The starting design is a helical minibinder of 73 residues that lays its first two helices against a DsrE family protein from Undibacterium.

Starting design: SIEEKIKFLEEELEDVREVALENEELRKFFIKNEETFMYLLLSEVESMGLEEYADRLKERFYKMLEEIKEKFQ

Target: MTKSLLLAGSLLLSGIASADSYVEPKITHATYGDVNIVVPVTSGDSSVWQLKLANIQNAMNAAQQFGGHLSVKVVNYGPGLELLAQKNNGIAKAVNDLRARGVQFLVCDQTLKRMNLDFHTLNGVSDTDVVPAGFLEVGWLQTQQYKVDPMN

A model of the two together, with the target as the first chain:
């Protein structure tokens, strides 16, 4: 019966075998450098907003961690304009945090007209953030070294 | 819904049309870069799962482009 104490010690050693499946990331290519991304927001779905905003935050953190810098412009048009109508909630907080990190949130004037919406009611939007048409701005940014994050 | 997504894509093309009718500089830019905008549209179609409607939306795009070119040639 006292020989069962060695079995109890073996159970403590099984705690050592509880390996964490986490792998510390490393890159096998050059460091990220300067990367320019345009992120279209065209969905009115808050789960899409949450995913896109979190992904921008994660990408900016990873770029900084691995010797780079991610520059991001978000272009909101169609139902996606509603992202910037969010106030006093987690979405609004995420927008504010990203804006503080230098992310610009642009808005489509054609969407504003269609919705009969004053851009001054949108979270942190100034007149220099209003673009003639969201689709046109995304295309223009691609001619300015921006790559497009996938739609929706 | 599929109908809402198609309406969105049709509205974004109408937005370009409205801008091109009123702004010569942006009109010329759009025409010069039509291939970039076609690929952007097709990327949206794919990301929204609307491949079945791709030909219809491409036709709408080229019809709009033709109207703009014809009016301002």
């Amino acid at each position: 019966m006292t020989k069962s104490l060695l079995l109890a010690g073996s159970l403590l050693l099984s705690g050592i075998a509880s390996a964490d499946s986490y792998v510390e990331p490393k890159i096998t290519h050059a460091t990220y450098g300067d990367v320019n991304i345009v992120v279209p927001v065209t969905s009115g779905d808050s789960s899409v907003w949450q995913l896109k905003l979190a992904n921008i935050q994660n990408a900016m953190n990873a770029a900084q961690q691995f010797g780079g810098h991610l520059s991001v412009k978000v272009v909101n048009y169609g139902p996606g304009l509603e992202l910037l109508a969010q106030k006093n909630n987690g979405i609004a907080k995420a927008v504010n945090d990203l804006r503080a990190r230098g992310v610009q949130f642009l808005v489509c004037d054609q969407t504003l007209k269609r919705m009969n919406l004053d851009f001054h009611t949108l979270n942190g939007v100034s007149d220099t953030d209003v673009v003639p048409a969201g689709f046109l701005e995304v295309g223009w940014l691609q001619t300015q070294q921006y790559k497009v994050d996938p739609m929706n | 819904s599929i109908e809402e997504k198609i309406k969105f894509l049709e509205e974004e093309l109408e937005d370009v049309r409205e801008v091109a009718l009123e702004n010569e500089e942006l009109r010329k830019f759009f025409i010069k870069n039509e291939e970039t905008f076609m690929y952007l549209l097709l990327s949206e179609v794919e990301s929204m799962g609307l491949e079945e409607y791709a030909d219809r939306l491409k036709e709408r795009f080229y019809k709009m482009l033709e109207e703009i070119k014809e009016k301002f040639q």

On the binder's first helix, Glu11 and Asp15 form salt bridges with the target's Arg114, while Val16 and Val19 rest against its Phe135 and Pro132, respectively. The second helix brings Leu26, Phe29, Phe30, Phe37 and Leu40 onto a largely hydrophobic stretch of the target running from Pro132 to Thr143. All structures here are computed, and their implications for binding are estimates that no experiment has checked. Each variant is made from and compared with the current lead, initially the starting design.

What happens with lysine in place of Arg60, which sits on the binder's third helix and has no lasting contact with the target?

Prediction: The variant ranks about level with the current lead, and Arg60 stays. Lysine makes no steady contact either, so this is probably just one positive side chain replacing another away from the interface.

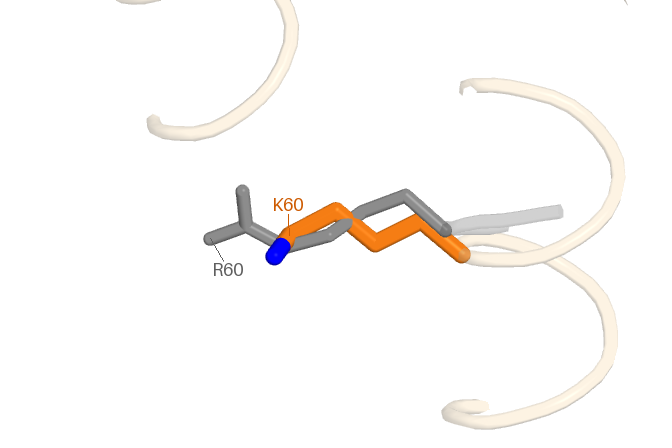
Lysine (orange) in place of Arg60 (gray), with no target residue, blue in other close-ups, near enough to draw. In every panel, a dashed line is a polar contact in that particular model; the text follows the consensus of the predictions, so the two can differ.

Does glycine in place of Gln73 matter? This residue ends the binder chain and has no regular partner on the target.

Prediction: The ranking hardly moves, and the change is not kept. Glycine also stays clear of the target, which suggests that the side chain at this end contributes little.

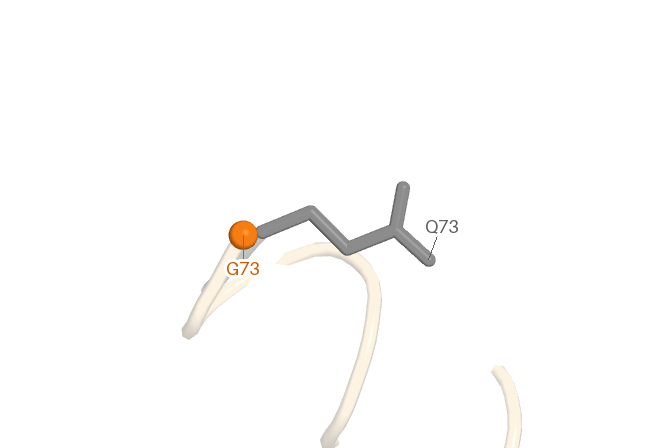
Glycine in place of Gln73, with no target residue close enough to draw.

How does glutamine in place of Phe8 fare? The ring, on the first helix, lies against the target's Thr42, Tyr77, Gly78 and Pro79.

Prediction: This variant ranks higher and becomes the current lead. Gln8 still touches Pro79 and adds a hydrogen bond to the backbone of Thr42. Elsewhere, the binder's Leu41 reaches the target's Phe135, while its Glu44 loses a hydrogen bond to Tyr77. An available backbone group seems to make this spot better suited to an amide than to a ring, even though the ring touches more residues.

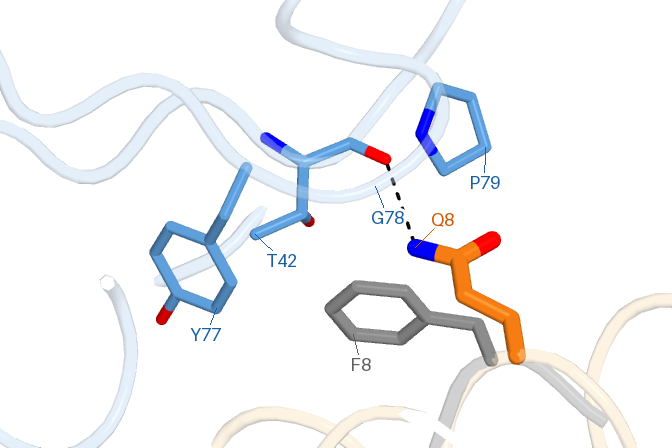
Glutamine in place of Phe8, beside the target's Thr42, Tyr77, Gly78 and Pro79.

With Gln8 carried forward, what about lysine in place of Glu12, a first-helix residue that leans on the target's Tyr77 and Phe135?

Prediction: The variant is predicted to bind much more weakly and is dropped. Lys12 touches both rings and also the target's Thr42, but the binder loses the hydrogen bond from Gln8 and the contact from Leu41. The longer, oppositely charged side chain may disturb the arrangement around Thr42.

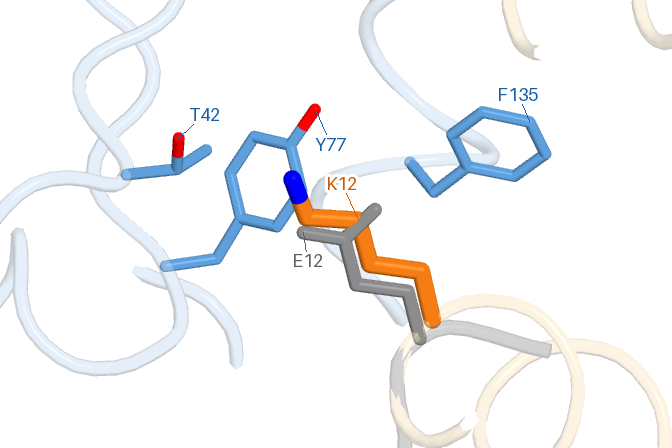
Lysine in place of Glu12, with the target's Thr42, Tyr77 and Phe135.

Farther along the first helix, Glu18 only grazes the target's Gln110. What does serine in its place do?

Prediction: Modeled binding is essentially unchanged, so Glu18 remains. Serine has the same marginal contact, suggesting that the interface depends little on the length or charge of this glutamate.

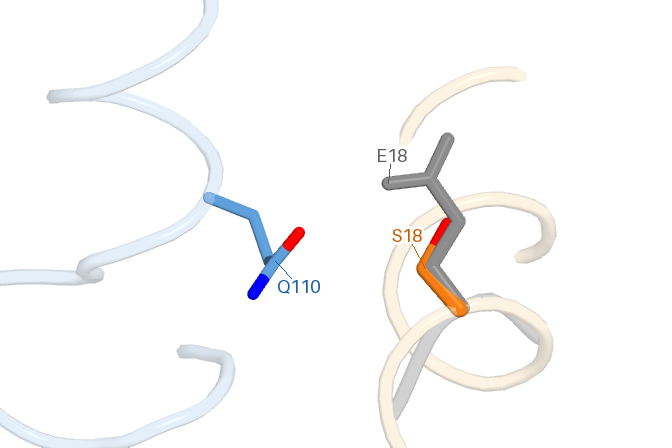
Serine in place of Glu18, near the target's Gln110.

What follows from leucine in place of Phe29, whose ring extends from the second helix to the target's Leu136, Trp140 and Thr143?

Prediction: The two designs are comparable by the score, and Phe29 stays. Leu29 keeps only the contact with Trp140, but the binder's Asn33 and Thr36 now meet the target's Thr143 and Gly139. These neighbors may make up for the smaller hydrophobic side chain.

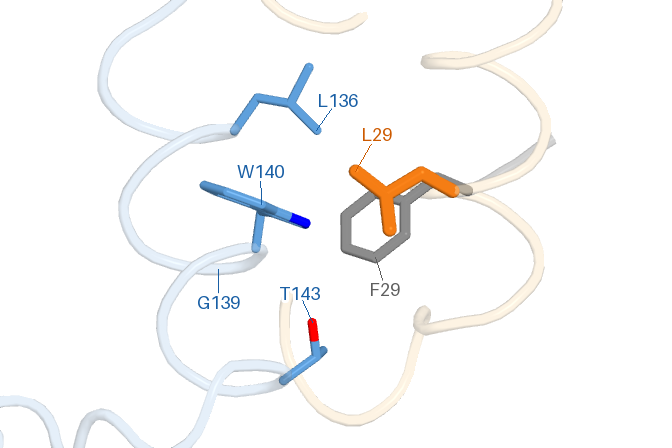
Leucine in place of Phe29, with the target's Leu136, Gly139, Trp140 and Thr143.

Ser47, on the second helix, rests against the target's Met151. Does asparagine in its place make a difference?

Prediction: It ranks about the same and is not adopted. Asn47 also rests against Met151, so either small polar residue appears adequate for this contact.

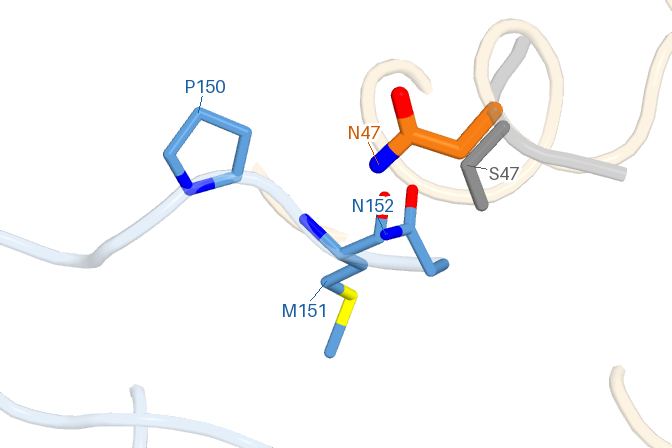
Asparagine in place of Ser47, near the target's Pro150, Met151 and Asn152.

What is the effect of arginine in place of Asp15? From the first helix, the aspartate touches the target's Gln110 and pairs with its Arg114.

Prediction: The change is predicted to impair binding severely and is discarded. The variant cannot be placed reliably on the target, so its contacts are unknown. A likely cause is that a long, positive side chain replaces a short, negative one beside Arg114, bringing both crowding and repulsion.

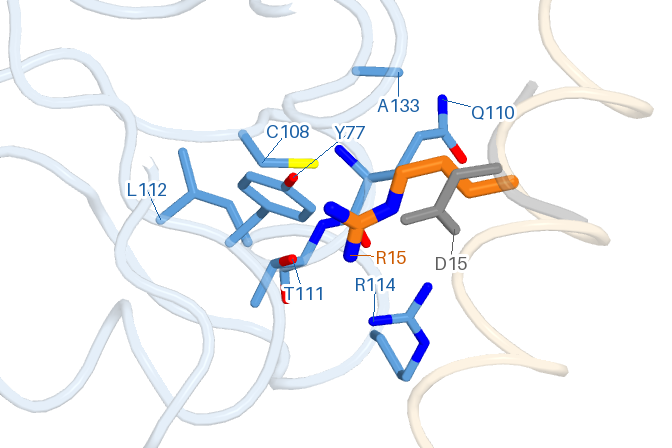
Arginine in place of Asp15, overlaid on the earlier design's pose, with target residues including Tyr77, Gln110, Arg114 and Ala133.

How does the design respond to isoleucine in place of Glu44, a second-helix residue that now contacts the target's Phe135 and Met151?

Prediction: The variant ranks lower, and the current lead stands. Ile44 keeps only Phe135. Across the interface, the binder's Gln8, Leu40 and Ser47 gain interactions with Thr42, Val148 and the Pro150 backbone, respectively, but Glu11 loses its salt bridge to the target's Arg114 and Ser47 leaves Met151. The branched, nonpolar side chain may shift the binder in a way that costs more than it gains.

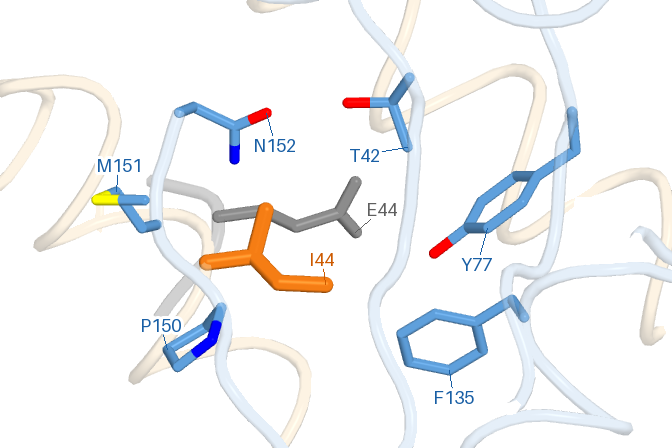
Isoleucine in place of Glu44, with target residues including Thr42, Tyr77, Phe135 and Met151.

Asn33, on the second helix, just brushes the target's Thr143. What happens with arginine in its place?

Prediction: This variant is far inferior by the score, so Asn33 is retained. No dependable model of the complex emerges, leaving no contacts to explain the result. Perhaps arginine is too bulky for a position so close to the target's helix.

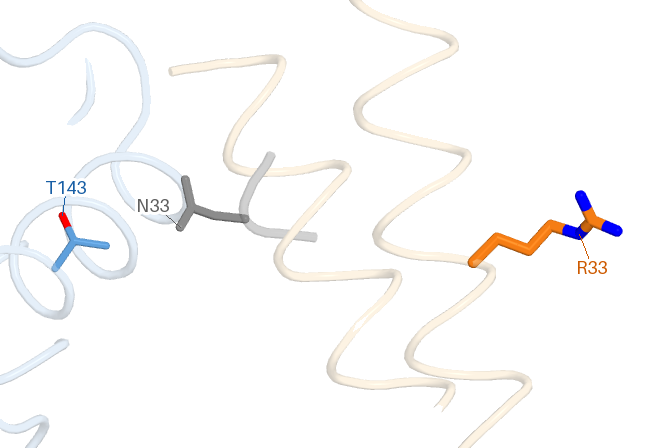
Arginine in place of Asn33, overlaid on the earlier design's pose beside the target's Thr143.

What does asparagine in place of Phe29 do, where the ring meets the target's Leu136, Trp140 and Thr143?

Prediction: Binding is expected to be far weaker, and the change is rejected. How this variant would sit on the target is uncertain. A short, polar amide probably cannot cover the hydrophobic surface around Trp140 as phenylalanine or leucine can.

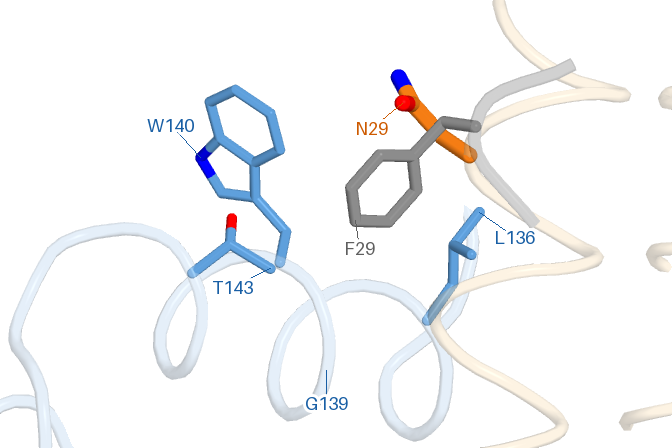
Asparagine in place of Phe29, overlaid on the earlier design's pose with the target's Leu136, Gly139, Trp140 and Thr143.

And tyrosine in place of Phe29, which adds a hydroxyl to the ring touching those same target residues?

Prediction: It ranks lower, and Phe29 again stays. Tyr29 contacts Trp140 and hydrogen-bonds to Thr143 but loses Leu136, while the binder's Val19 and Thr36 pick up the target's Leu136 and Gly139. Leucine also gives up Leu136 without penalty, so the likelier cost is the hydroxyl, whose new bond may not repay its removal from water.

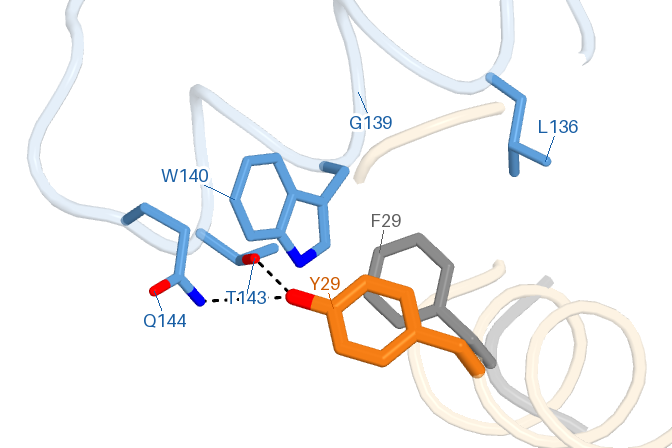
Tyrosine in place of Phe29, with the target's Leu136, Gly139, Trp140, Thr143 and Gln144.

Leu40, on the second helix, sits among the target's Phe135, Val138 and Met151. How does phenylalanine in its place compare?

Prediction: The ranking is roughly even, and Leu40 is kept. Phe40 holds Phe135 and Val138 and trades Met151 for the target's Pro40 and Val148. The binder's Glu44 and Ser47 also leave Met151, forming hydrogen bonds to Tyr77 and Asn152, respectively. There seems to be room for a larger hydrophobic group, with gains and losses canceling.

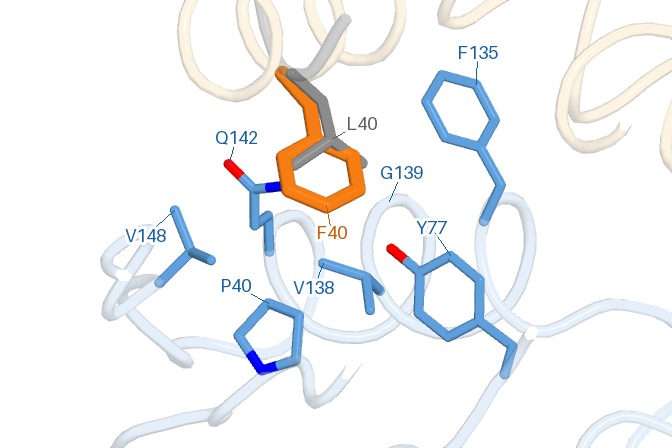
Phenylalanine in place of Leu40, with target residues including Pro40, Phe135, Val138 and Val148.

What about serine in place of Asp15, the neighbor of the target's Gln110 and a salt-bridge partner of its Arg114?

Prediction: No appreciable difference in binding is predicted, and Asp15 remains. Ser15 touches Gln110 and hydrogen-bonds to Arg114, while the binder's Glu11 exchanges its own salt bridge for a backbone hydrogen bond to that arginine. A small polar residue can apparently stand in for the negative charge.

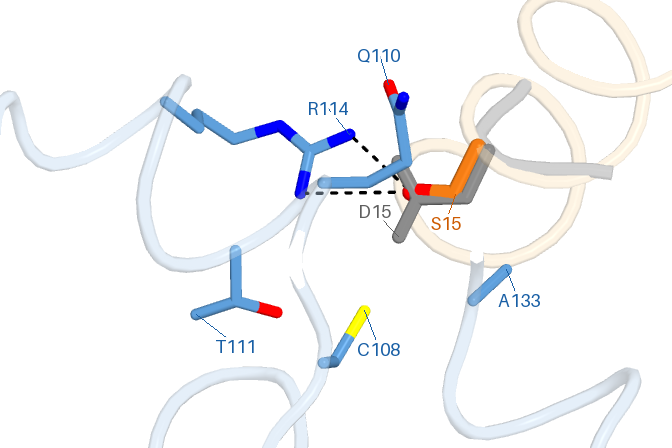
Serine in place of Asp15, with the target's Cys108, Gln110, Thr111, Arg114 and Ala133.

Does threonine in place of Ser43 alter anything? This second-helix serine makes only glancing contact with the target's Met151.

Prediction: The variant ranks alongside the current lead and is not carried forward. Thr43 has no persistent contact with the target, so the position probably adds little to the interface.

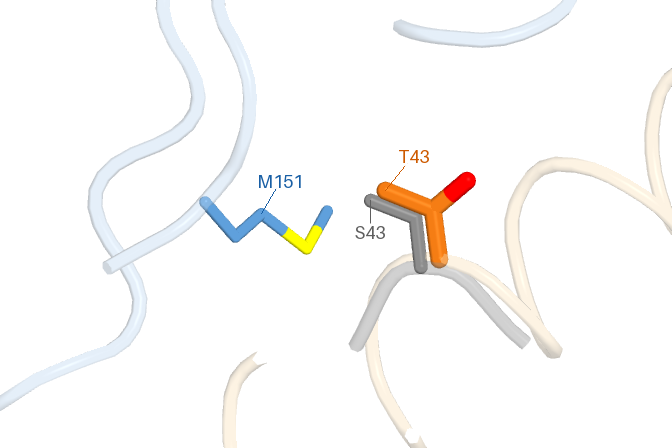
Threonine in place of Ser43, near the target's Met151.

How does threonine fare in place of Asp15, where the aspartate engages the target's Gln110 and Arg114?

Prediction: It ranks far lower and is set aside. Like serine, Thr15 touches Gln110 and hydrogen-bonds to Arg114, and the binder's Glu11 loses its salt bridge. This time, however, Glu11 gains no replacement bond, Thr15 also meets the target's Ala133, and the binder's Leu41 parts from Phe135. The comparison suggests a tight site in which threonine's extra methyl group nudges the helix out of position.

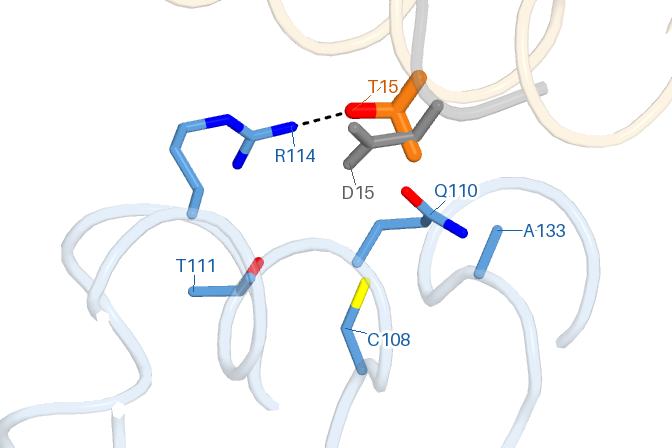
Threonine in place of Asp15, with the target's Cys108, Gln110, Thr111, Arg114 and Ala133.

What comes of lysine in place of Glu18, reversing the charge on a residue that skims the target's Gln110?

Prediction: The variant is on a par with the current lead, which stays. Lys18 likewise only skims Gln110. With negative, neutral and positive side chains ranking alike, this position appears peripheral.

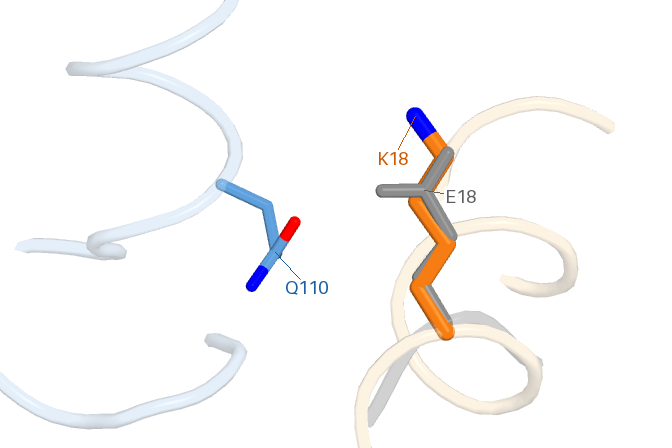
Lysine in place of Glu18, near the target's Gln110.

What happens with histidine in place of Glu44, which lies against the target's Phe135 and Met151?

Prediction: The variant is predicted to bind more tightly and becomes the current lead. His44 keeps Met151, leaves Phe135, and both touches and hydrogen-bonds to the target's Thr42. The binder's Glu12 gains a hydrogen bond to Tyr77, and its Val19 and Leu40 reach Leu136 and Val148, although its Leu41 and Ser47 lose their packing against Phe135 and Met151. Histidine's ring offers a flat surface together with hydrogen-bonding nitrogens, a combination that glutamate and isoleucine lack and that may suit this partly polar site.

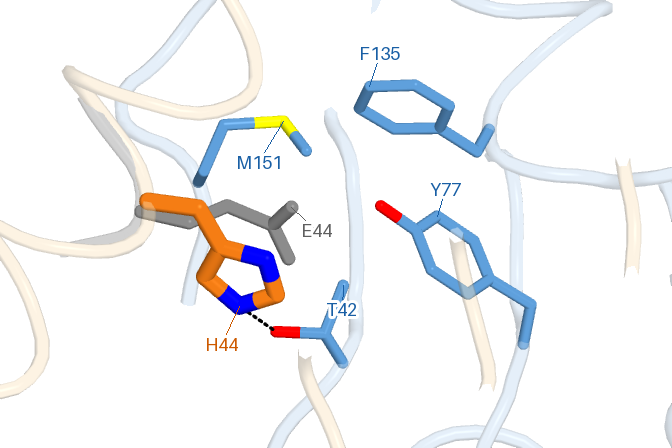
Histidine in place of Glu44, with the target's Thr42, Tyr77, Phe135 and Met151.

The best design overall carries glutamine in place of Phe8 and histidine in place of Glu44. It ranks far higher than the starting design, and its interface is modeled with confidence.

Final design: SIEEKIKQLEEELEDVREVALENEELRKFFIKNEETFMYLLLSHVESMGLEEYADRLKERFYKMLEEIKEKFQ

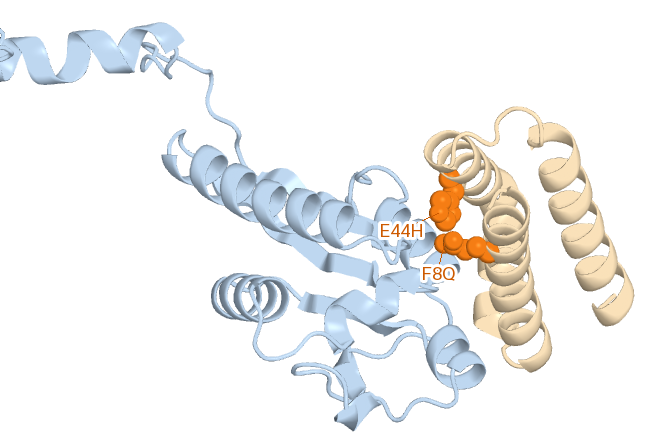
The whole final complex, with the target pale blue, the binder pale orange and the side chains that differ from the start as orange spheres.

Against this target, the predictions favor a hydrophobic center with well-fitted polar residues at its edges. The binder's Val16, Val19, Leu26, Phe29, Phe30, Phe37 and Leu40 cover the target's surface around Pro132, Phe135, Leu136 and Trp140. Of these positions, only 29 and 40 are varied, and both accept phenylalanine or leucine. Near the target's Thr42 and Tyr77, the favored binder residues are hydrogen-bond partners: glutamine at 8, glutamate at 12 and histidine at 44. The target's Arg114 is met by Glu11 and a small polar residue at 15, either aspartate or serine.

The predictions argue against lysine at binder position 12, arginine or threonine at 15, polar groups at 29, arginine at 33 and isoleucine at 44. They are largely indifferent to the changes tried at 18, 43, 47, 60 and 73.